The target is a DUF3426 domain-containing protein from an unclassified Nitrososphaerota archaeon, possibly a single domain of it: MPECAVELEGGEGAEVRGRVSVGYGGRYDGVSISAQVTGSNSLVSFESCNGRPAGGAKSRLFVPSGEMRDGVAEFVARVEPPVGGPHEIRVRAAIIEQHKEVESDTVFASRG

The starting binder is an antibody Fv: VH: EVKLVESGGDLVKPGGSLKLSCAASGFTFSDYYMSWVRQTPDKRLEWVATINANGGDTYYPDSVKGRFTISRDNAKNTLYLQIDSLKSEDTAIYFCARNYLPRVMGYWGQGTSVTVSS VL: DIVMTQSPATLSVTPGDRVSLSCRASQTISTSLHWYQQKSHESPRLLIKFASKLASGIPSRFSGSGSGSDFTLSINSVEPEDVGVYYCQNGYSRPLTFGGGTKLEIK

Here is the predicted structure of the unmutated complex.
């Protein structure tokens, strides 16, 4: 099976920028991107993906396959409220095909 | 078990044309992006083409755009590279590669040698 | 185009040495940096993906680090079979570009 990969940019403050890449060439519904903050009650709010507004989706964003650019979804999100001390951001992306996860990747970023 | 076997490399004159083939086996060919990467005599690597799994999208660097055409026949499990208007700088070993992701070459074939000489 | 610069051009070592190979991108590429190994008379193989993730079947003596524009490939105890050329590759944006390679050889 082709791969799914998540990358997070090094960042400051509450901003979370990342990229999800999909190597799958068959039909799929899209990519589910989920993000959580460890060590805080803060949520991750998705602001945009591939230059399109994401509507402030909390903790999870679905990117239809038709909105992927060359197999890539570039997202911008924020930790809300910002966390003042050490914390970790967990980001997971999964390829959704026929309403099921078929491949996934998870990355962590330390902040604070 | 994954195999990629390139063929069609030859000695050609400037301005000539050549079609390279890559026979794929050991995996579901139609699920993968595929690429061509060449290695020039000075051992530098240069990406020259990528094609998505169904063949609908193709990508090239400016150095070969308009002269090179990547294509695939998923029924025959074969990747192609048509190279036209050959220049001396096109002299290289041409590798077929199965992509790990659209921008990452995962498995590489053994290559086929193209020499452009007057 | 993103220019990838590798140093040193050649690294001569004794088996058992710990070595580090440098790769620098002309602009940030986040962690979209991939390493390939090419042994004499062979095709390249994917060694490390996304700066630090070992490809399948790669020995644990290999590791990678870095993000942004500065990246390092490390071999913690060089073996004679590691002789070859190591290339880094920008995977952040097209055109996909390679560094000029670092040749690893045994003294």

The site combines strand residues of the target (C4 to E9, R19, S21, V22 and D105) with loop residues (E3, G23 to G26, D70 and G71). Binder residues carry the label VH or VL and are numbered sequentially along each chain, while unlabelled residues belong to the target. Every structure and outcome here is a computed prediction, untested by experiment. Each variant is compared with the working design, the best one so far.

We begin with Y to H at position 92 of VL, in CDR-L3, a variant predicted to bind about as well as the starting design. The tyrosine rests against R19 and also makes a backbone hydrogen bond to it. Histidine gives up the packing but keeps the bond, suggesting that this packing contributes little.

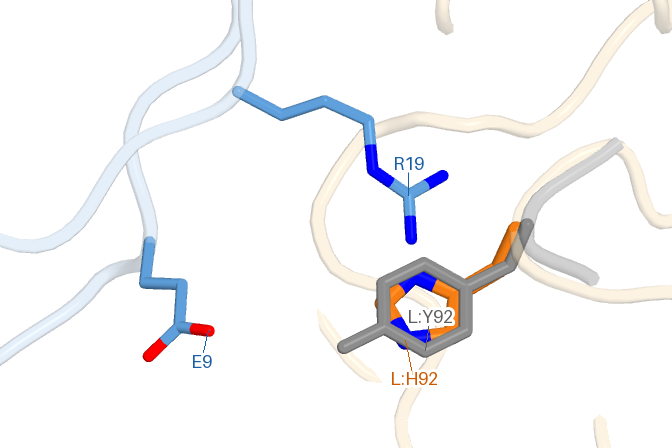
VL Y to H at position 92 near E9 and R19, with the old side chain gray, the new one orange and target residues blue. These views use one predicted model apiece and draw its polar contacts as dashes; the discussion ignores those that don't recur across predictions.

In silico, R to F at position 94 of VL, also in CDR-L3, should lower affinity. The arginine forms a salt bridge with D70, which phenylalanine cannot do. The variant yields no reliable pose, so its new contacts cannot be read.

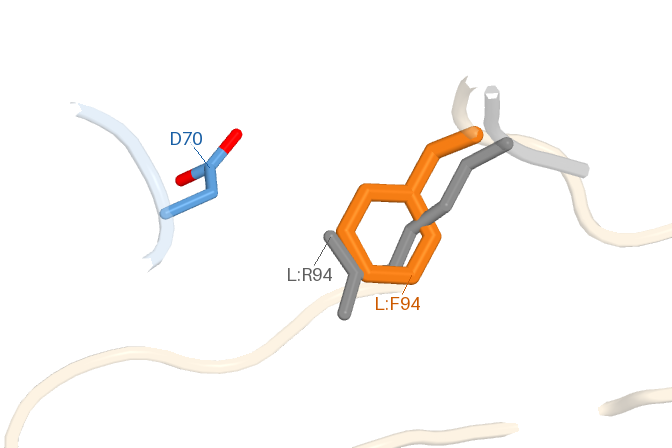
VL R to F at position 94, shown with D70.

With Y to S at position 32 of VH, in CDR-H1, predicted affinity probably rises. The tyrosine only grazes M1 and P2, and serine makes no lasting contact. Elsewhere, E3 loses its hydrogen bond from VH Y100 and gains a salt bridge with the framework residue VL K49. The benefit may therefore be indirect, with the smaller side chain letting the target's N-terminus settle differently. This variant becomes the working design.

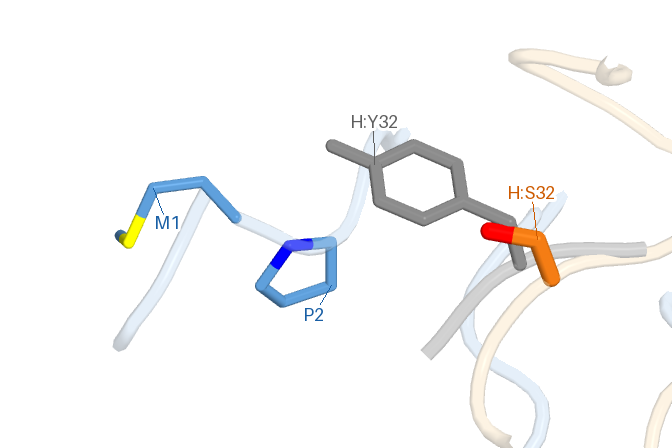
VH Y to S at position 32, shown with M1 and P2.

Applied to the new working design, K to Y at position 53 of VL is predicted to disfavor binding strongly. This CDR-L2 lysine pairs with D105, and with tyrosine the complex has no dependable pose. The lost charge pair is a plausible cause.

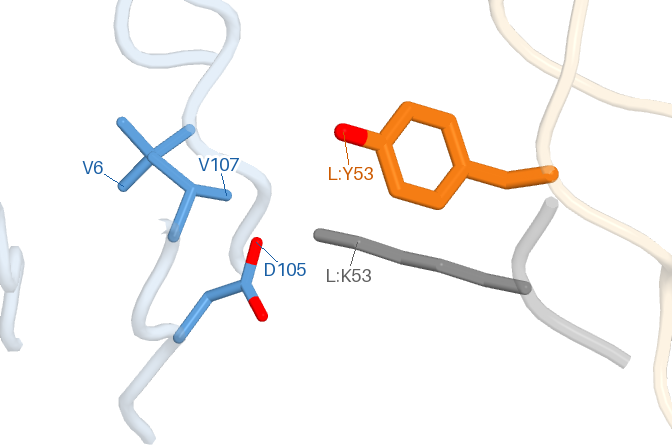
VL K to Y at position 53, shown with V6, D105 and V107.

For Y to F at position 92 of VL, the prediction is essentially unchanged binding. Phenylalanine keeps both the packing and the backbone bond to R19, and VH P102 picks up contact with V22. The tyrosine hydroxyl appears dispensable here, and the working design stands.

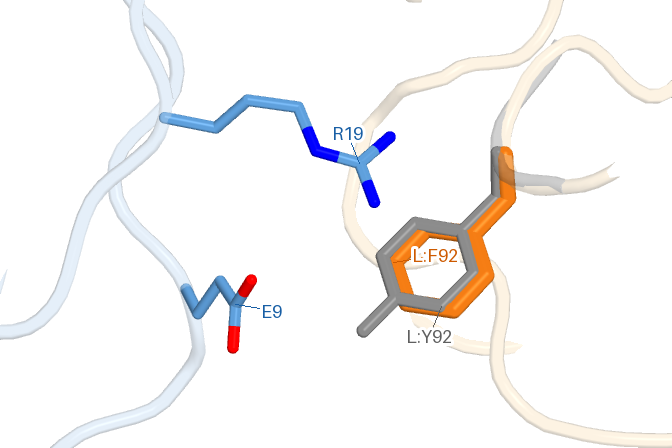
VL Y to F at position 92, shown with E9 and R19.

The variant with R to K at position 94 of VL is modelled as an equivalent binder. Lysine preserves the salt bridge to D70, and VH P102 again meets V22. Set beside the phenylalanine result, this suggests that positive charge matters more than the shape of arginine. Arginine stays.

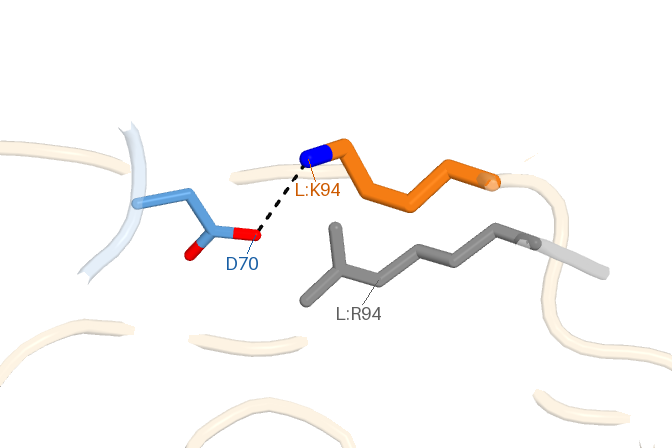
VL R to K at position 94, shown with D70.

Computationally, T to S at position 31 of VL, in CDR-L1, should not alter affinity. At this stage the threonine only brushes E7, as does serine, and the VH P102 contact with V22 appears once more. The methyl group seems to add little, and the substitution is not kept.

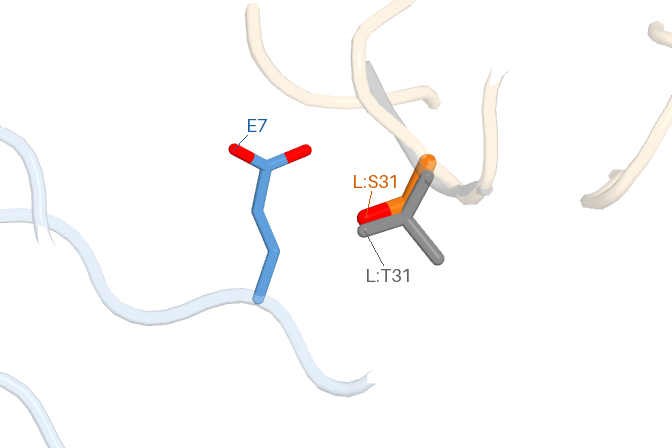
VL T to S at position 31, shown with E7.

With L to F at position 101 of VH, in CDR-H3, predicted affinity probably climbs far above that of the working design. Leucine lies against E3, S21 and V22. Phenylalanine keeps these partners and extends to C4, A5 and G23, although VH Y100 no longer packs against E3. Small residues such as alanine, serine and glycine leave a shallow surface that a broad, flat ring can plausibly cover better than leucine. This substitution is carried forward alongside VH S32.

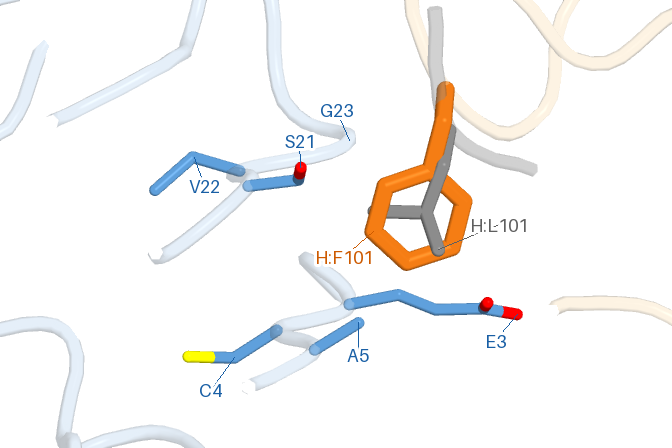
VH L to F at position 101, shown with E3, C4, A5, S21, V22 and G23.

Introducing S to E at position 32 of VL, in CDR-L1, strongly disfavors binding in the model. Serine holds E7 through backbone and side-chain hydrogen bonds. Glutamate instead forms a salt bridge with R19, and VL T31 loses the hydrogen bond it now makes to E7. New contacts, including VL S30 with E9, evidently fail to compensate. A longer, negative side chain probably sits poorly beside E7, so a new salt bridge need not be a net gain.

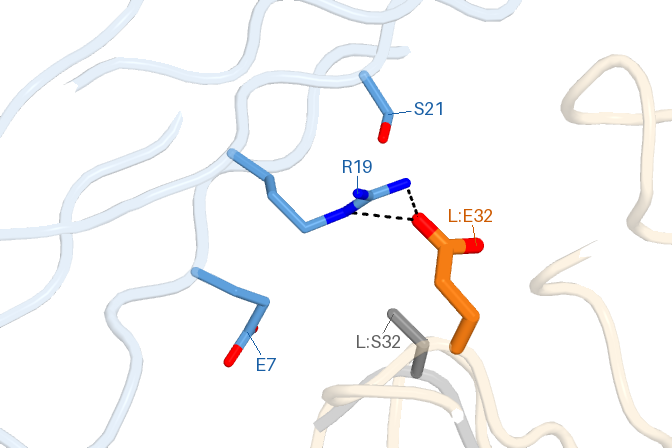
VL S to E at position 32, shown with E7, R19 and S21.

For R to D at position 103 of VH, in CDR-H3, the forecast is much weaker binding. The arginine bridges to D70 but also lies close to the like-charged R19. Aspartate engages neither steadily, and VL Y92 loses a hydrogen bond to E9. The attraction to D70 seems to outweigh any repulsion from R19.

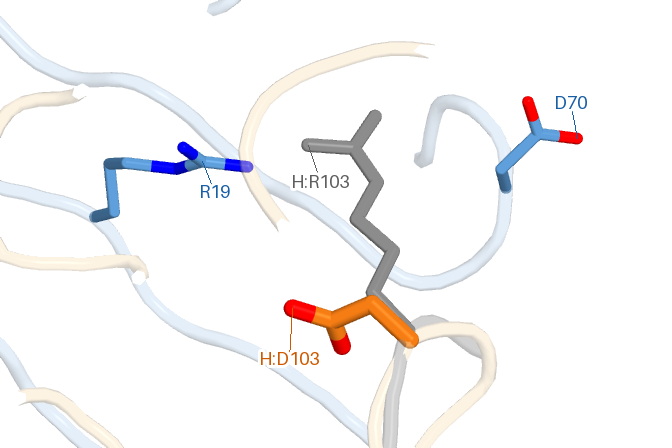
VH R to D at position 103, shown with R19 and D70.

The variant with F to Y at position 50 of VL, in CDR-L2, is predicted to be an equivalent binder. Either ring lies across A5 and E7, so the hydroxyl appears tolerated without being useful. Phenylalanine remains.

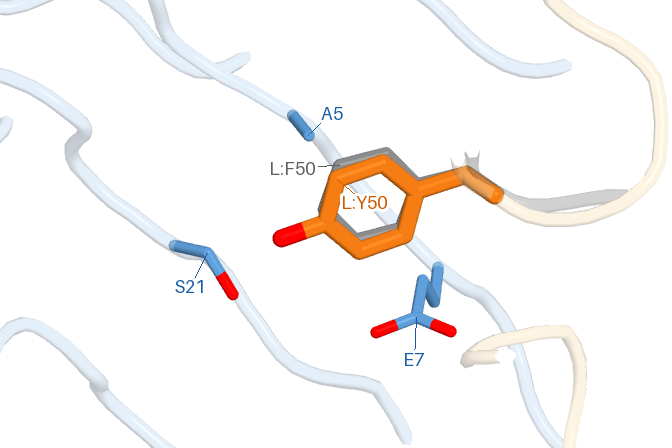
VL F to Y at position 50, shown with A5, E7 and S21.

In silico, F to L at position 50 of VL should lower affinity sharply. Leucine still touches E7 but no longer reaches A5. Contacts of VH Y59 with D70 and VL Y92 with E9 also disappear. Taken with the tyrosine result, this points to a need for an aromatic ring spanning the strand.

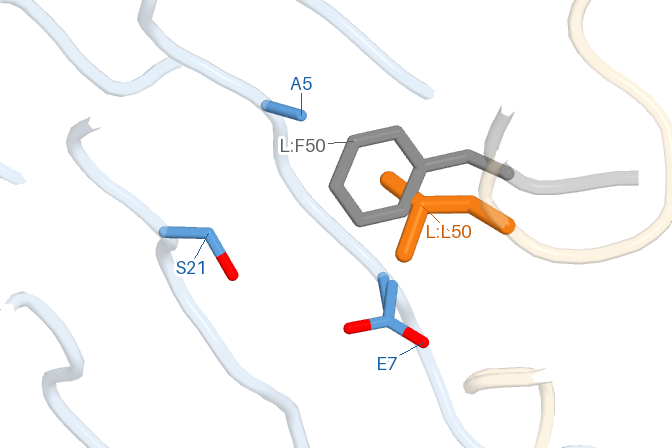
VL F to L at position 50, shown with A5, E7 and S21.

With R to Y at position 103 of VH, predicted affinity probably sinks below that of the working design. The salt bridge is gone and tyrosine only skims R19 and D70, though VH Y59 gains a hydrogen bond to D70. The penalty is milder than with aspartate, consistent with D70 preferring a positive neighbor and tolerating a negative one least.

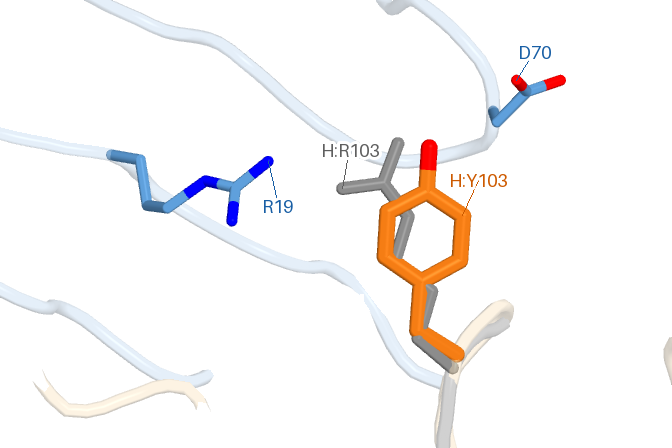
VH R to Y at position 103, shown with R19 and D70.

Applied to the working design, Y in place of R at position 94 of VL is expected to disfavor binding. Tyrosine leans on D70 and hydrogen bonds to it, but this apparently cannot replace the salt bridge. Of the replacements tried here, only the positively charged lysine holds level.

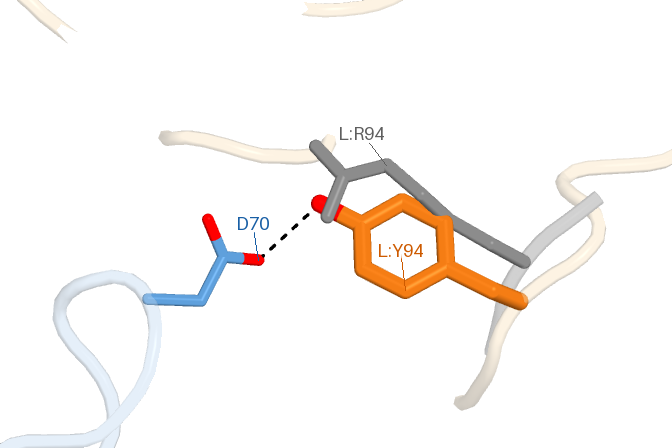
VL R to Y at position 94, shown with D70.

For T to Y at position 31 of VL, the computed verdict is greatly weakened binding. Threonine's side-chain hydrogen bond to E7 gives way to ring packing and a backbone bond. VL S32 gains a bond to R19, while VH Y59 loses its packing with D70 and VL Y92 its bond to E9. Since serine was tolerated, the bulk of the ring may be shifting the interface.

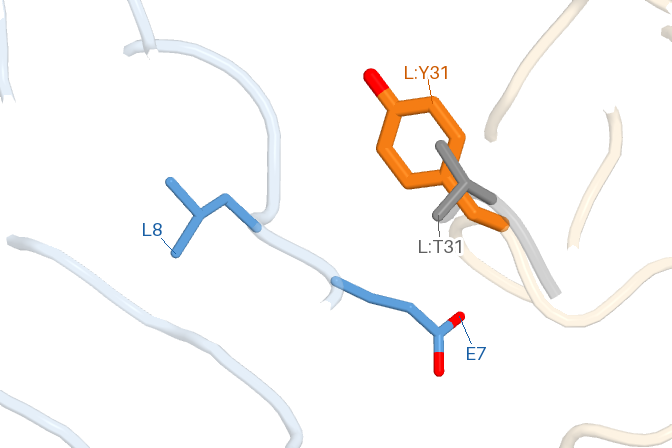
VL T to Y at position 31, shown with E7 and L8.

The variant with Y to L at position 33 of VH, in CDR-H1, is modelled as a weaker binder. Tyrosine lightly touches G25, D70 and G71, and leucine only D70, while VL S30 gains a hydrogen bond to the L8 backbone. Such faint contacts do not explain the loss well.

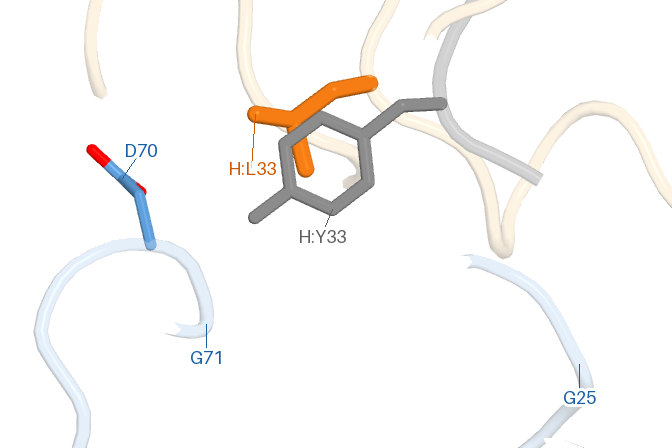
VH Y to L at position 33, shown with G25, D70 and G71.

Computationally, D to R at position 31 of VH, also in CDR-H1, should lower affinity. Aspartate sits against Y24 and makes a backbone-to-backbone hydrogen bond with G25. Arginine keeps both, adds a hydrogen bond to Y24 and reaches G26. The local contacts do not account for the decline, although farther away VL Y92 loses its bond to E9 and VL S32 gains one to R19.

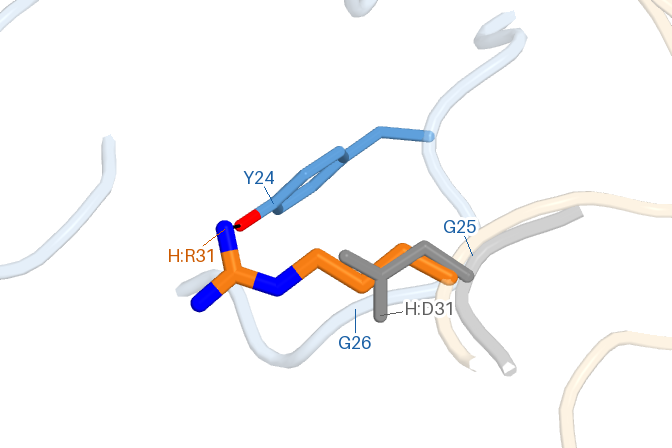
VH D to R at position 31, shown with Y24, G25 and G26.

With P to N at position 102 of VH, in CDR-H3, predicted affinity probably falls far below that of the working design. Proline now nestles against D70, whereas asparagine hydrogen bonds to its backbone. Other bonds form to D70 and E3, but packing is lost between VH F101 and G23, VH D31 and Y24, and VH Y59 and D70. Proline restricts the backbone, so it may hold the loop in a shape that seats the neighboring phenylalanine.

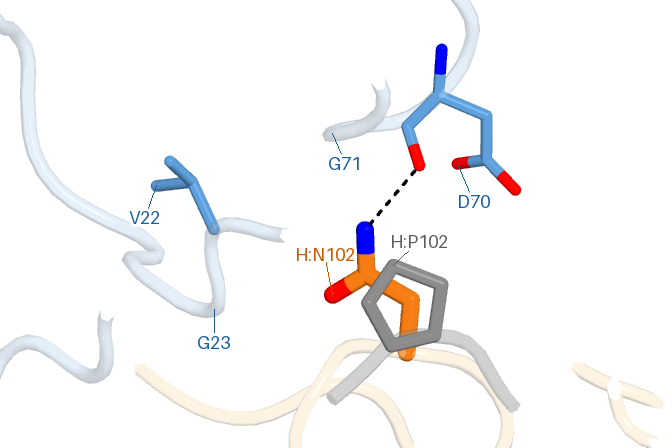
VH P to N at position 102, shown with V22, G23, D70 and G71.

The best design overall carries two substitutions, both in VH: Y to S at position 32 and L to F at position 101. It is predicted to bind far better than the start, with a confidently modelled interface.

Its sequence is: VH: EVKLVESGGDLVKPGGSLKLSCAASGFTFSDSYMSWVRQTPDKRLEWVATINANGGDTYYPDSVKGRFTISRDNAKNTLYLQIDSLKSEDTAIYFCARNYFPRVMGYWGQGTSVTVSS VL: DIVMTQSPATLSVTPGDRVSLSCRASQTISTSLHWYQQKSHESPRLLIKFASKLASGIPSRFSGSGSGSDFTLSINSVEPEDVGVYYCQNGYSRPLTFGGGTKLEIK

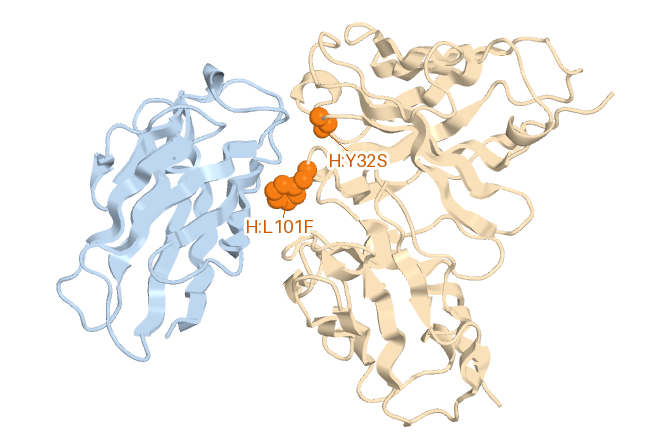
The whole final complex, with the target pale blue, the binder pale orange and the side chains that differ from the start as orange spheres.

Against this target, the predictions favor aromatic rings over the shallow strand surface: phenylalanine at VH 101, covering E3 to A5 and S21 to G23, and phenylalanine or tyrosine at VL 50, across A5 and E7. Leucine does much less well at both. They also favor positive charges facing the target's aspartates, with arginine at VH 103 and arginine or lysine at VL 94 for D70, and lysine at VL 53 for D105.

Beside E7, the preference is for small hydroxyl-bearing residues at VL 31 and VL 32. Serine is favored over tyrosine at VH 32, and proline at VH 102, aspartate at VH 31 and tyrosine at VH 33 are best kept. VL 92 is more forgiving, accepting tyrosine, phenylalanine or histidine while its backbone bonds to R19. The changes to avoid, on these predictions, are removing the positive partners of D70 and D105, putting bulk or negative charge beside E7, and trading established packing for extra hydrogen bonds.